# Substitutions in a minibinder against bacterial phosphoenolpyruvate guanylyltransferase

The target is a bacterial phosphoenolpyruvate guanylyltransferase.

Target sequence: MRVIAVPVKSLAGAKRRVAPELTPLERGALTLAMLEDVLDAAQAVTGWETWVISPDEVVLEIAVHRGARSVPEEKPPLASAVRQVERLALERKADALAVLPGDLPLITTEALTAALRTLGPVVLAPSHDEVGTNLLLRRPPRAIPARFGPQSFRRHLDQAEARGLPAAVVDRRELSFDLDLPSDILTLLATGRRGRARQVCLEMDLRERLTAQG

Starting binder sequence: MNRRNQRRLDKIREIVEDLKEEYPSGELFEQFLEIAEKLVKKQKSDGDDNEELKEQLLDKVDEIFDSAPNADSKQVKRDKKLLKFLVRRIF

Folding the sequences together gives this model.
């Protein structure tokens, strides 16, 4: 079996850095919309199970309603959540584990499928600023240690090199665009691509609100 | 009430407490939370006899925001729409 694991933080507290003027309601709605965009893409990939790991019971309930596996997070840092899904995937004898964040509002099933079909023990998609990792696919699930956090893209490349393993890099906008800064919202709104996150941003008038002095 | 359902209610309460700072409808927000608690308890025990409570919850959202000062403003209309969006996904 093969697993796509989607770690998700708290619904109301997420993305405070993205637009600090957004209320908890607005951040919750945006986070949920992005999660649904990511789950739509992941759950449509044939031959993969989608797992959602979160400390947030609302997020877990949404995962269950959508037919994804819900995994209650045992300990708060992302590194612990990733180790938890690694352990569960190995217990279930998974051949592959892909870690995919819940904040990729341009993601498509086609782009994700292409990345998951890329051959090799390690497949990486960087964030658009090449600081973070928006996809870590490992075959088997622990082929390299996961090193999410600061400079994770470089750190994952270094882990593969240290072990003499090839690492393939996937450069697709649908995977590299994570929503992290207010300017990312403006970029999302400038695209013509339909999605729940984009629609929620339109309904919040974020183009107007983020460019008010301009 | 089990721990999972209590955490669901706690998350909704966080959002509601922030809204109470923007809107002076404190009693209506408490009524909203009472309906939400009943809905969560009923879902656990019965499974699917919750549509009337869910409609009551959505109606309470309307009541909260329609009674607000500046109810016709973009901000109030937007907050109403977003809270209904969350209610439909959460419950």
């Amino acid at each position: 079996m093969r697993v796509i694991a989607v770690p998700v933080k708290s619904l109301a507290g997420a993305k405070r850095r993205v637009a600090p003027e957004l209320t908890p309601l607005e951040r919750g709605a945006l986070t949920l919309a992005m999660l649904e965009d990511v789950l739509d893409a992941a759950q449509a990939v044939t031959g993969w199970e989608t797992w959602v790991i979160s400390p947030d019971e609302v997020v877990l309930e949404i995962a269950v309603h959508r037919g994804a596996r819900s995994v209650p997070e045992e300990k708060p840092p992302l590194a612990s959540a990733v180790r938890q899904v690694e352990r569960l995937a190995l217990e279930r004898k998974a051949d592959a584990l892909a870690v995919l964040p819940g904040d990729l509002p341009l993601i498509t099933t086609e782009a994700l499928t292409a990345a998951l079909r890329t051959l090799g023990p390690v497949v990486l998609a960087p964030s658009h600023d090449e600081v973070g990792t928006n996809l870590l696919l490992r075959r088997p699930p622990r082929a390299i240690p996961a090193r999410f956090g600061p400079q994770s893209f470089r750190r994952h490349l270094d882990q593969a090199e240290a072990r003499g393993l090839p690492a393939a890099v996937v450069d697709r906008r649908e995977l590299s665009f994570d929503l992290d800064l207010p300017s990312d919202i403006l970029t999302l709104l400038a695209t013509g691509r339909r999605g729940r996150a984009r629609q929620v941003c339109l309904e919040m008038d974020l183009r107007e609100r983020l460019t008010a002095q301009g | 009430m089990n721990r999972r359902n209590q955490r669901r209610l706690d998350k909704i309460r966080e959002i509601v407490e922030d809204l109470k700072e923007e809107y002076p409808s404190g009693e209506l927000f408490e009524q909203f939370l009472e309906i939400a608690e009943k809905l969560v308890k009923k879902q656990k025990s019965d499974g699917d006899d919750n549509e009337e409570l869910k409609e009551q919850l959505l109606d309470k959202v309307d009541e909260i925001f329609d009674s607000a000062p500046n109810a016709d403003s973009k901000q109030v209309k937007r907050d109403k729409k977003l809270l209904k969006f969350l209610v439909r996904r959460i419950f």

All structures and effects on binding described here come from computational prediction, and none has been measured in the laboratory.

## Round 1: F85W

With F85W, in the binder's fourth helix, predicted binding is weaker. Binder Phe85 rests against target Ala29 and Leu32, and tryptophan keeps these contacts while reaching target Ala33 and Val200. Binder Asp79, however, loses contact with target Leu25, so the larger ring may shift how the helix sits. The starting design remains the parent sequence, the best so far and the basis for the next substitution.

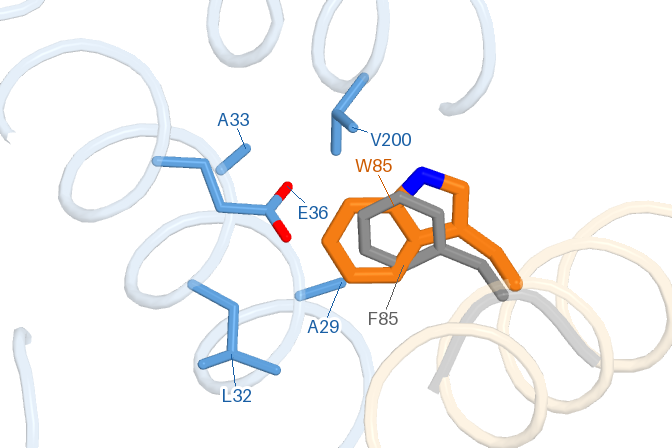
F85W beside target Ala29, Leu32, Ala33 and Val200, with the old side chain in gray, the new one in orange and target residues in blue. These views use one predicted model apiece and draw its polar contacts as dashes; a bond that most other predictions lack is treated as absent in the text.

## Round 2: R78Y

R78Y, also in the fourth helix, ranks far lower than the parent sequence and is dropped. Binder Arg78 forms salt bridges with target Glu26 and Asp205 and lies against Glu203 and Met204, although target Arg209 brings a like charge close. The tyrosine variant cannot be placed reliably on the target. A neutral ring probably cannot replace a positive charge in this mostly acidic patch.

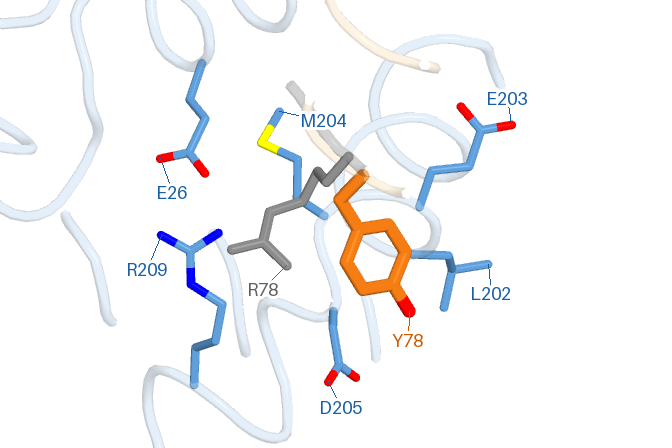
R78Y among target Glu26, Glu203, Met204, Asp205 and Arg209.

## Round 3: D18E

D18E, in the binder's first helix, is expected to hurt binding severely. Binder Asp18 sits against target Pro24, whereas the glutamate variant has no dependable binding mode. Because the charge is unchanged, the added length of the side chain is a plausible cause. Asp18 stays.

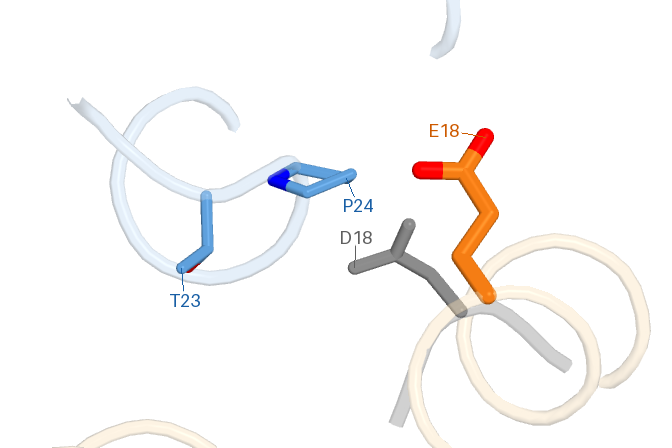
D18E next to target Thr23 and Pro24.

## Round 4: D18L

Predicted binding is much weaker with D18L. A hydrophobic side chain might seem a natural partner for the ring of target Pro24, yet the modelled complex becomes uncertain. Together with the glutamate result, this suggests that binder position 18 needs the short, polar form of aspartate, which the parent sequence retains.

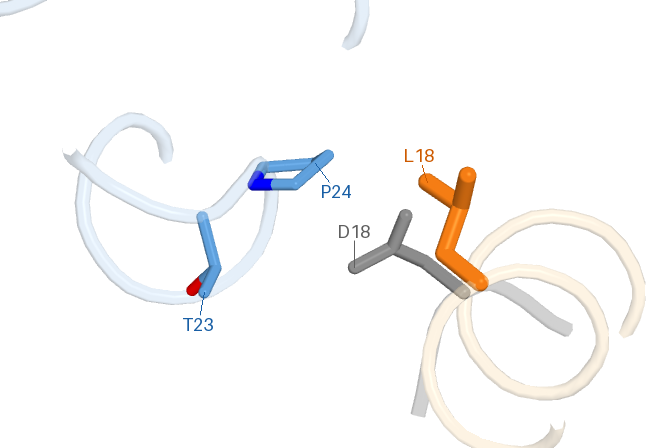
D18L next to target Thr23 and Pro24.

## Round 5: R7K+I15M

R7K+I15M, both in the first helix, ranks higher and becomes the parent sequence. Binder Lys7 still touches target Glu57 but lacks the salt bridge that arginine makes. Binder Met15 only grazes target Leu25, against which isoleucine packs. Elsewhere, binder Glu14 gains contact with target Ala12, and binder Arg4 loses its salt bridge to target Glu61. These changes do not readily explain the gain, and this round alone cannot assign it to either substitution.

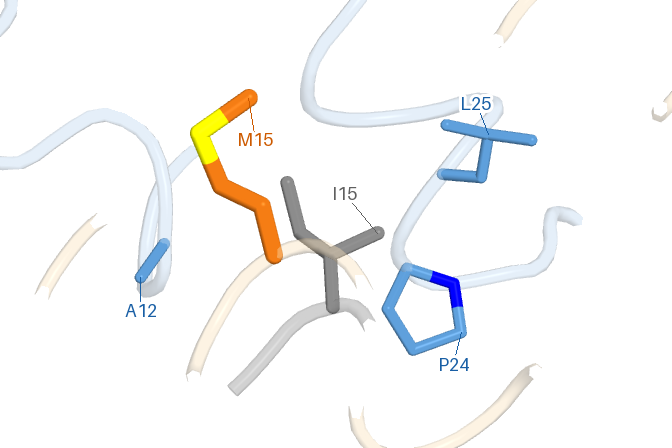
I15M near target Ala12, Pro24 and Leu25.

## Round 6: E14A+R89Y

E14A+R89Y is predicted to be very harmful and is not carried forward. In the parent sequence, binder Glu14 touches target Ala12, while binder Arg89, in the fourth helix, lies along target Leu32 and forms a salt bridge with Glu36. The variant has no well-defined position on the target. Losing that charge pair is a reasonable explanation, but the alanine may also contribute.

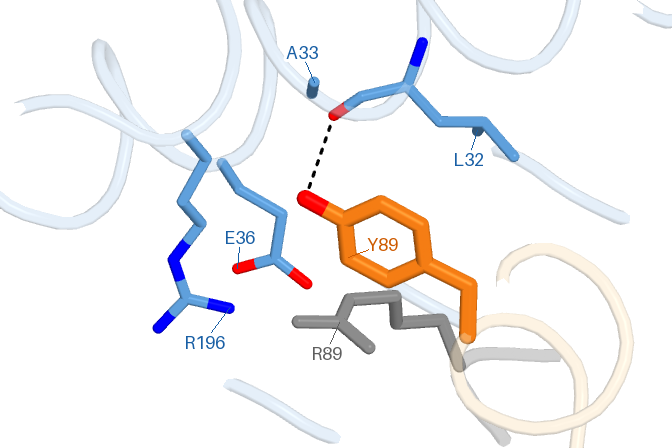
R89Y with target Leu32, Ala33, Glu36 and Arg196.

## Round 7: L82E

L82E ranks far lower, leaving the parent sequence unchanged. Binder Leu82, in the fourth helix, nestles among target Leu25, Glu26 and Met204. With glutamate there, no trustworthy complex emerges. The likely cost is that of placing a carboxylate against hydrophobic side chains and beside another acid.

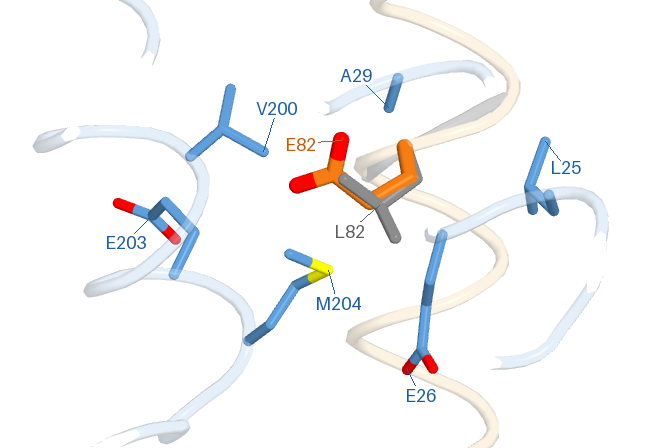
L82E, laid onto the earlier design's pose, among target Leu25, Glu26, Ala29 and Met204.

## Round 8: E14W+L83F

For E14W+L83F, predicted binding is far weaker, and both substitutions are discarded. Binder Glu14 contacts target Ala12 from the first helix, and binder Leu83 contacts target Leu25 from the fourth. The bulkier aromatic residues may crowd these sites, but the variant's placement is too uncertain to show which, if either, does so.

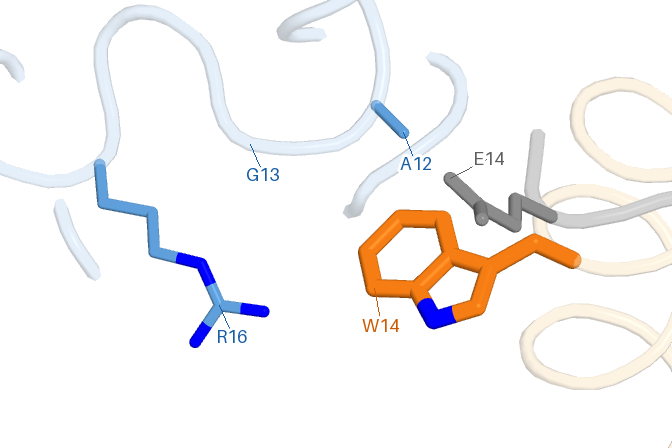
E14W near target Ala12, Gly13 and Arg16.

## Round 9: K74N+F91T

K74N+F91T is expected to hurt greatly and is set aside. Binder Lys74, in the fourth helix, only brushes target Asp205 and Glu208, and the binder's terminal Phe91 scarcely reaches target His65. Such marginal contacts do not explain why the variant loses a credible binding mode.

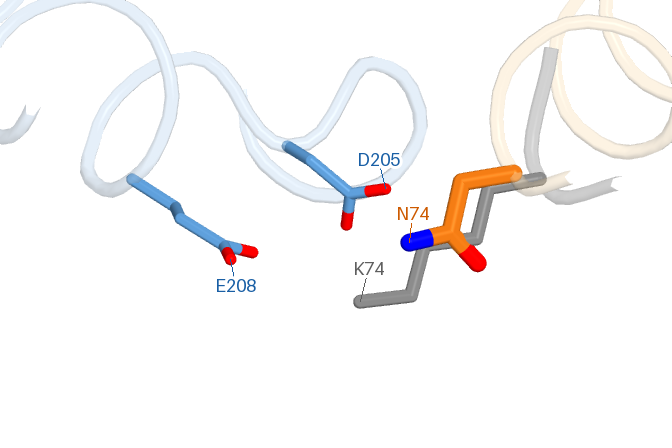
K74N near target Asp205 and Glu208.

## Round 10: R4Y+R8Y

R4Y+R8Y, near the start of the first helix, ranks lower. Binder Arg4 forms a salt bridge with target Glu57, whereas Tyr4 packs against that residue and hydrogen-bonds to target Glu61. Binder Tyr8 keeps the arginine's contacts with target Glu57 and Glu61 and adds Val58. The extra packing may not repay the loss of positive charge beside these acids, though the two substitutions cannot be separated. Both arginines stay in the parent sequence.

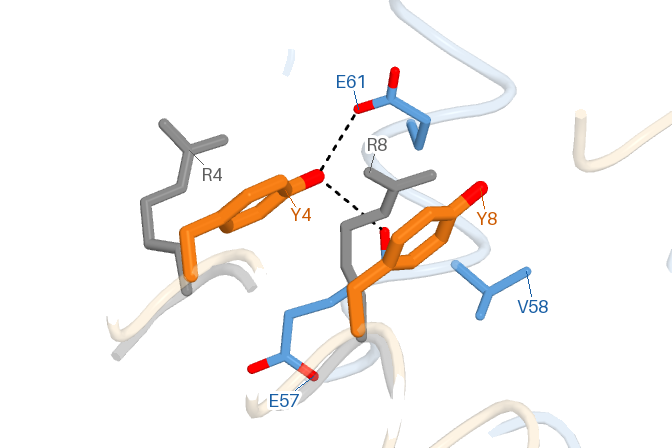
R4Y+R8Y facing target Glu57, Val58 and Glu61.

## Round 11: D18F+F85S

D18F+F85S is predicted to be severely harmful and is not adopted. It replaces binder Asp18, beside target Pro24, and removes the binder ring that covers target Ala29, Leu32 and Val200. No reliable arrangement results. Either change could be responsible, since position 18 has already proved sensitive and serine offers little to a hydrophobic surface.

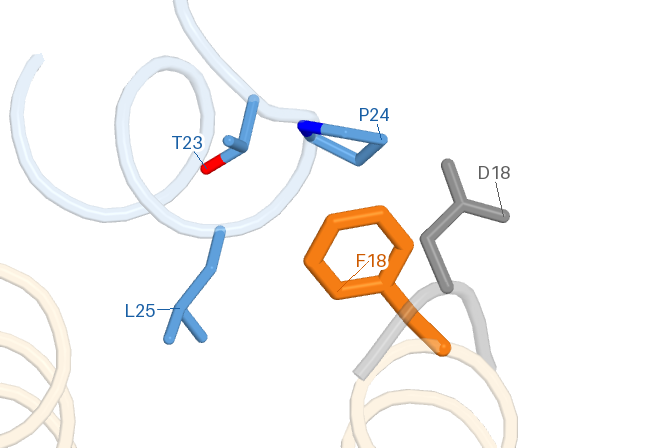
D18F beside target Thr23, Pro24 and Leu25.

## Round 12: K7R

The reversion K7R is predicted to be harmless, ranking about level with the parent sequence, which keeps Lys7. Binder Arg7 restores the salt bridge to target Glu57 where lysine merely touches it, so this bridge appears to add little. The variant also differs from the starting design only by I15M, which points to the methionine as the source of the gain in round 5.

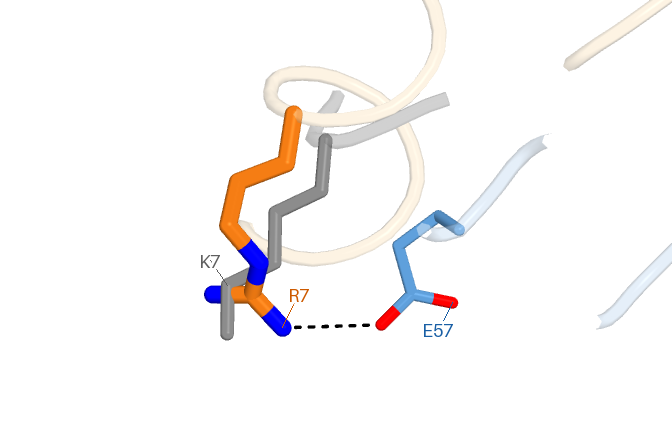
K7R opposite target Glu57.

## Round 13: R4M+L82Y

With R4M+L82Y, predicted binding is much weaker, and the parent sequence stands. Methionine cannot make the salt bridge from binder Arg4 to target Glu57. Tyrosine brings a large ring to the site that binder Leu82 fills among target Leu25, Glu26 and Met204. The modelled complex is too doubtful to distinguish lost charge from poor fit.

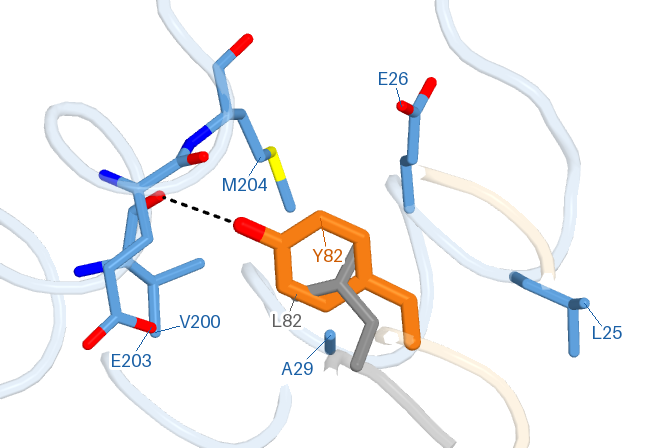
L82Y among target Leu25, Glu26, Ala29 and Met204.

## Round 14: R8L

R8L is expected to help, and it enters the parent sequence. Like the arginine, binder Leu8 lies against target Glu57 and Glu61, but it also reaches Val58. Arg8 makes no salt bridge here, so a compact hydrophobic side chain plausibly gains packing at little cost. Other contacts shift and may contribute: binder Gln75 hydrogen-bonds to target Glu26, binder Arg89 meets target Ile62, and binder Ile90 makes a backbone hydrogen bond to target His65. Binder Glu14 leaves target Ala12.

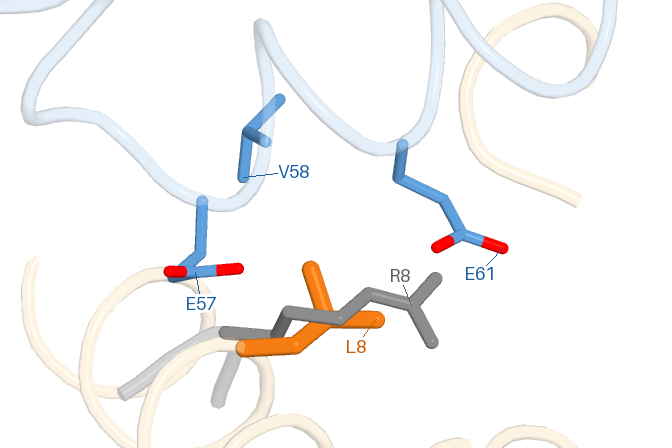
R8L facing target Glu57, Val58 and Glu61.

## Round 15: L86I

Predicted binding is stronger with L86I, which is carried forward. In the parent sequence, binder Leu86 contacts target Leu25, whereas isoleucine contacts target Ala29 and Leu32. The two side chains are isomers, so the benefit probably comes from shape, with branching nearer the backbone fitting the fourth helix more closely to the target helix.

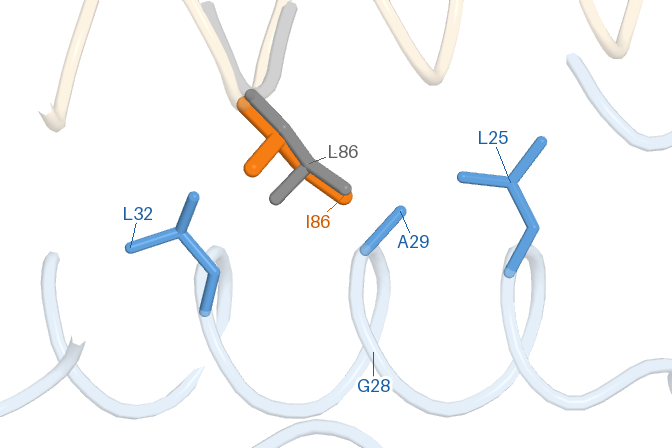
L86I beside target Leu25, Gly28, Ala29 and Leu32.

## Round 16: F85W

On the updated parent sequence, F85W ranks lower and is dropped. Binder Phe85 now already reaches target Ala29, Leu32, Ala33 and Val200, so tryptophan adds no new partner. Hydrogen bonds appear from binder Lys11 to target Ser10 and from binder Gln43 to target Glu61 and His65. Meanwhile, binder Leu82 loses target Ala29 and binder Arg89 loses target Leu32. As in round 1, the larger ring seems to disturb packing elsewhere along its helix.

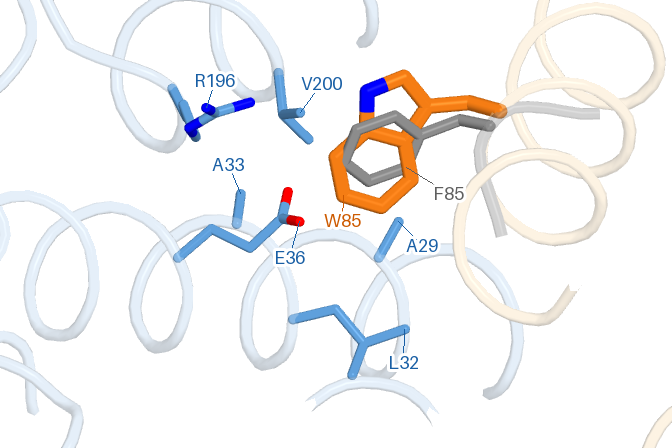
F85W with target Ala29, Leu32, Ala33 and Val200.

## R7K+R8L+I15M+L86I and what the target favors

The best design carries R7K+R8L+I15M+L86I. It ranks far higher than the starting design, and its interface is predicted with confidence.

Final binder sequence: MNRRNQKLLDKIREMVEDLKEEYPSGELFEQFLEIAEKLVKKQKSDGDDNEELKEQLLDKVDEIFDSAPNADSKQVKRDKKLLKFIVRRIF

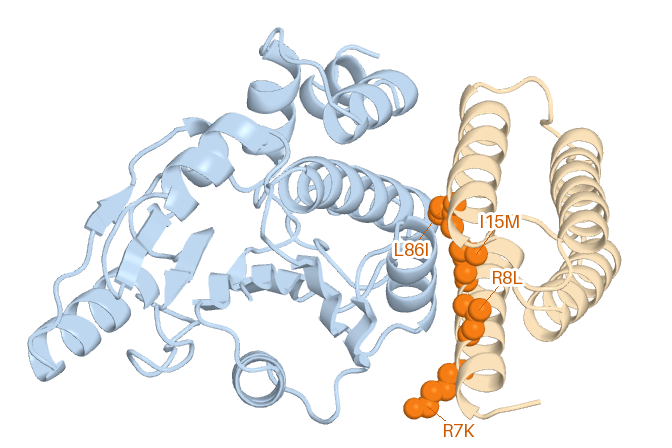
The whole final complex, with the target in pale blue, the binder in pale orange and the side chains that differ from the start as orange spheres.

The predictions favor a binder whose fourth helix presents a closely fitted hydrophobic face. Binder Leu82, Leu83, Phe85 and Ile86 together cover target Leu25, Ala29, Leu32, Ala33, Val200 and Met204. Shape seems to matter more than size, with phenylalanine preferred to tryptophan at position 85 and isoleucine to leucine at 86. Positive charges flank this face, binder Arg78 pairing with target Asp205 and binder Arg89 with target Glu36, although only Arg78 is tested alone.

On the binder's first helix, the predictions favor leucine at position 8 against target Val58, methionine at 15, and aspartate at 18 beside target Pro24. Binder Arg4 and Lys11 pair with target Glu57 and Asp56, respectively, while binder position 7 accepts either lysine or arginine.

The clearest changes to avoid in the binder are replacing Asp18 with a longer or hydrophobic residue, exchanging Arg78 for tyrosine, and putting an acid at position 82. Every variant that introduces a new aromatic side chain also ranks lower, though several carry a second substitution that may share the blame.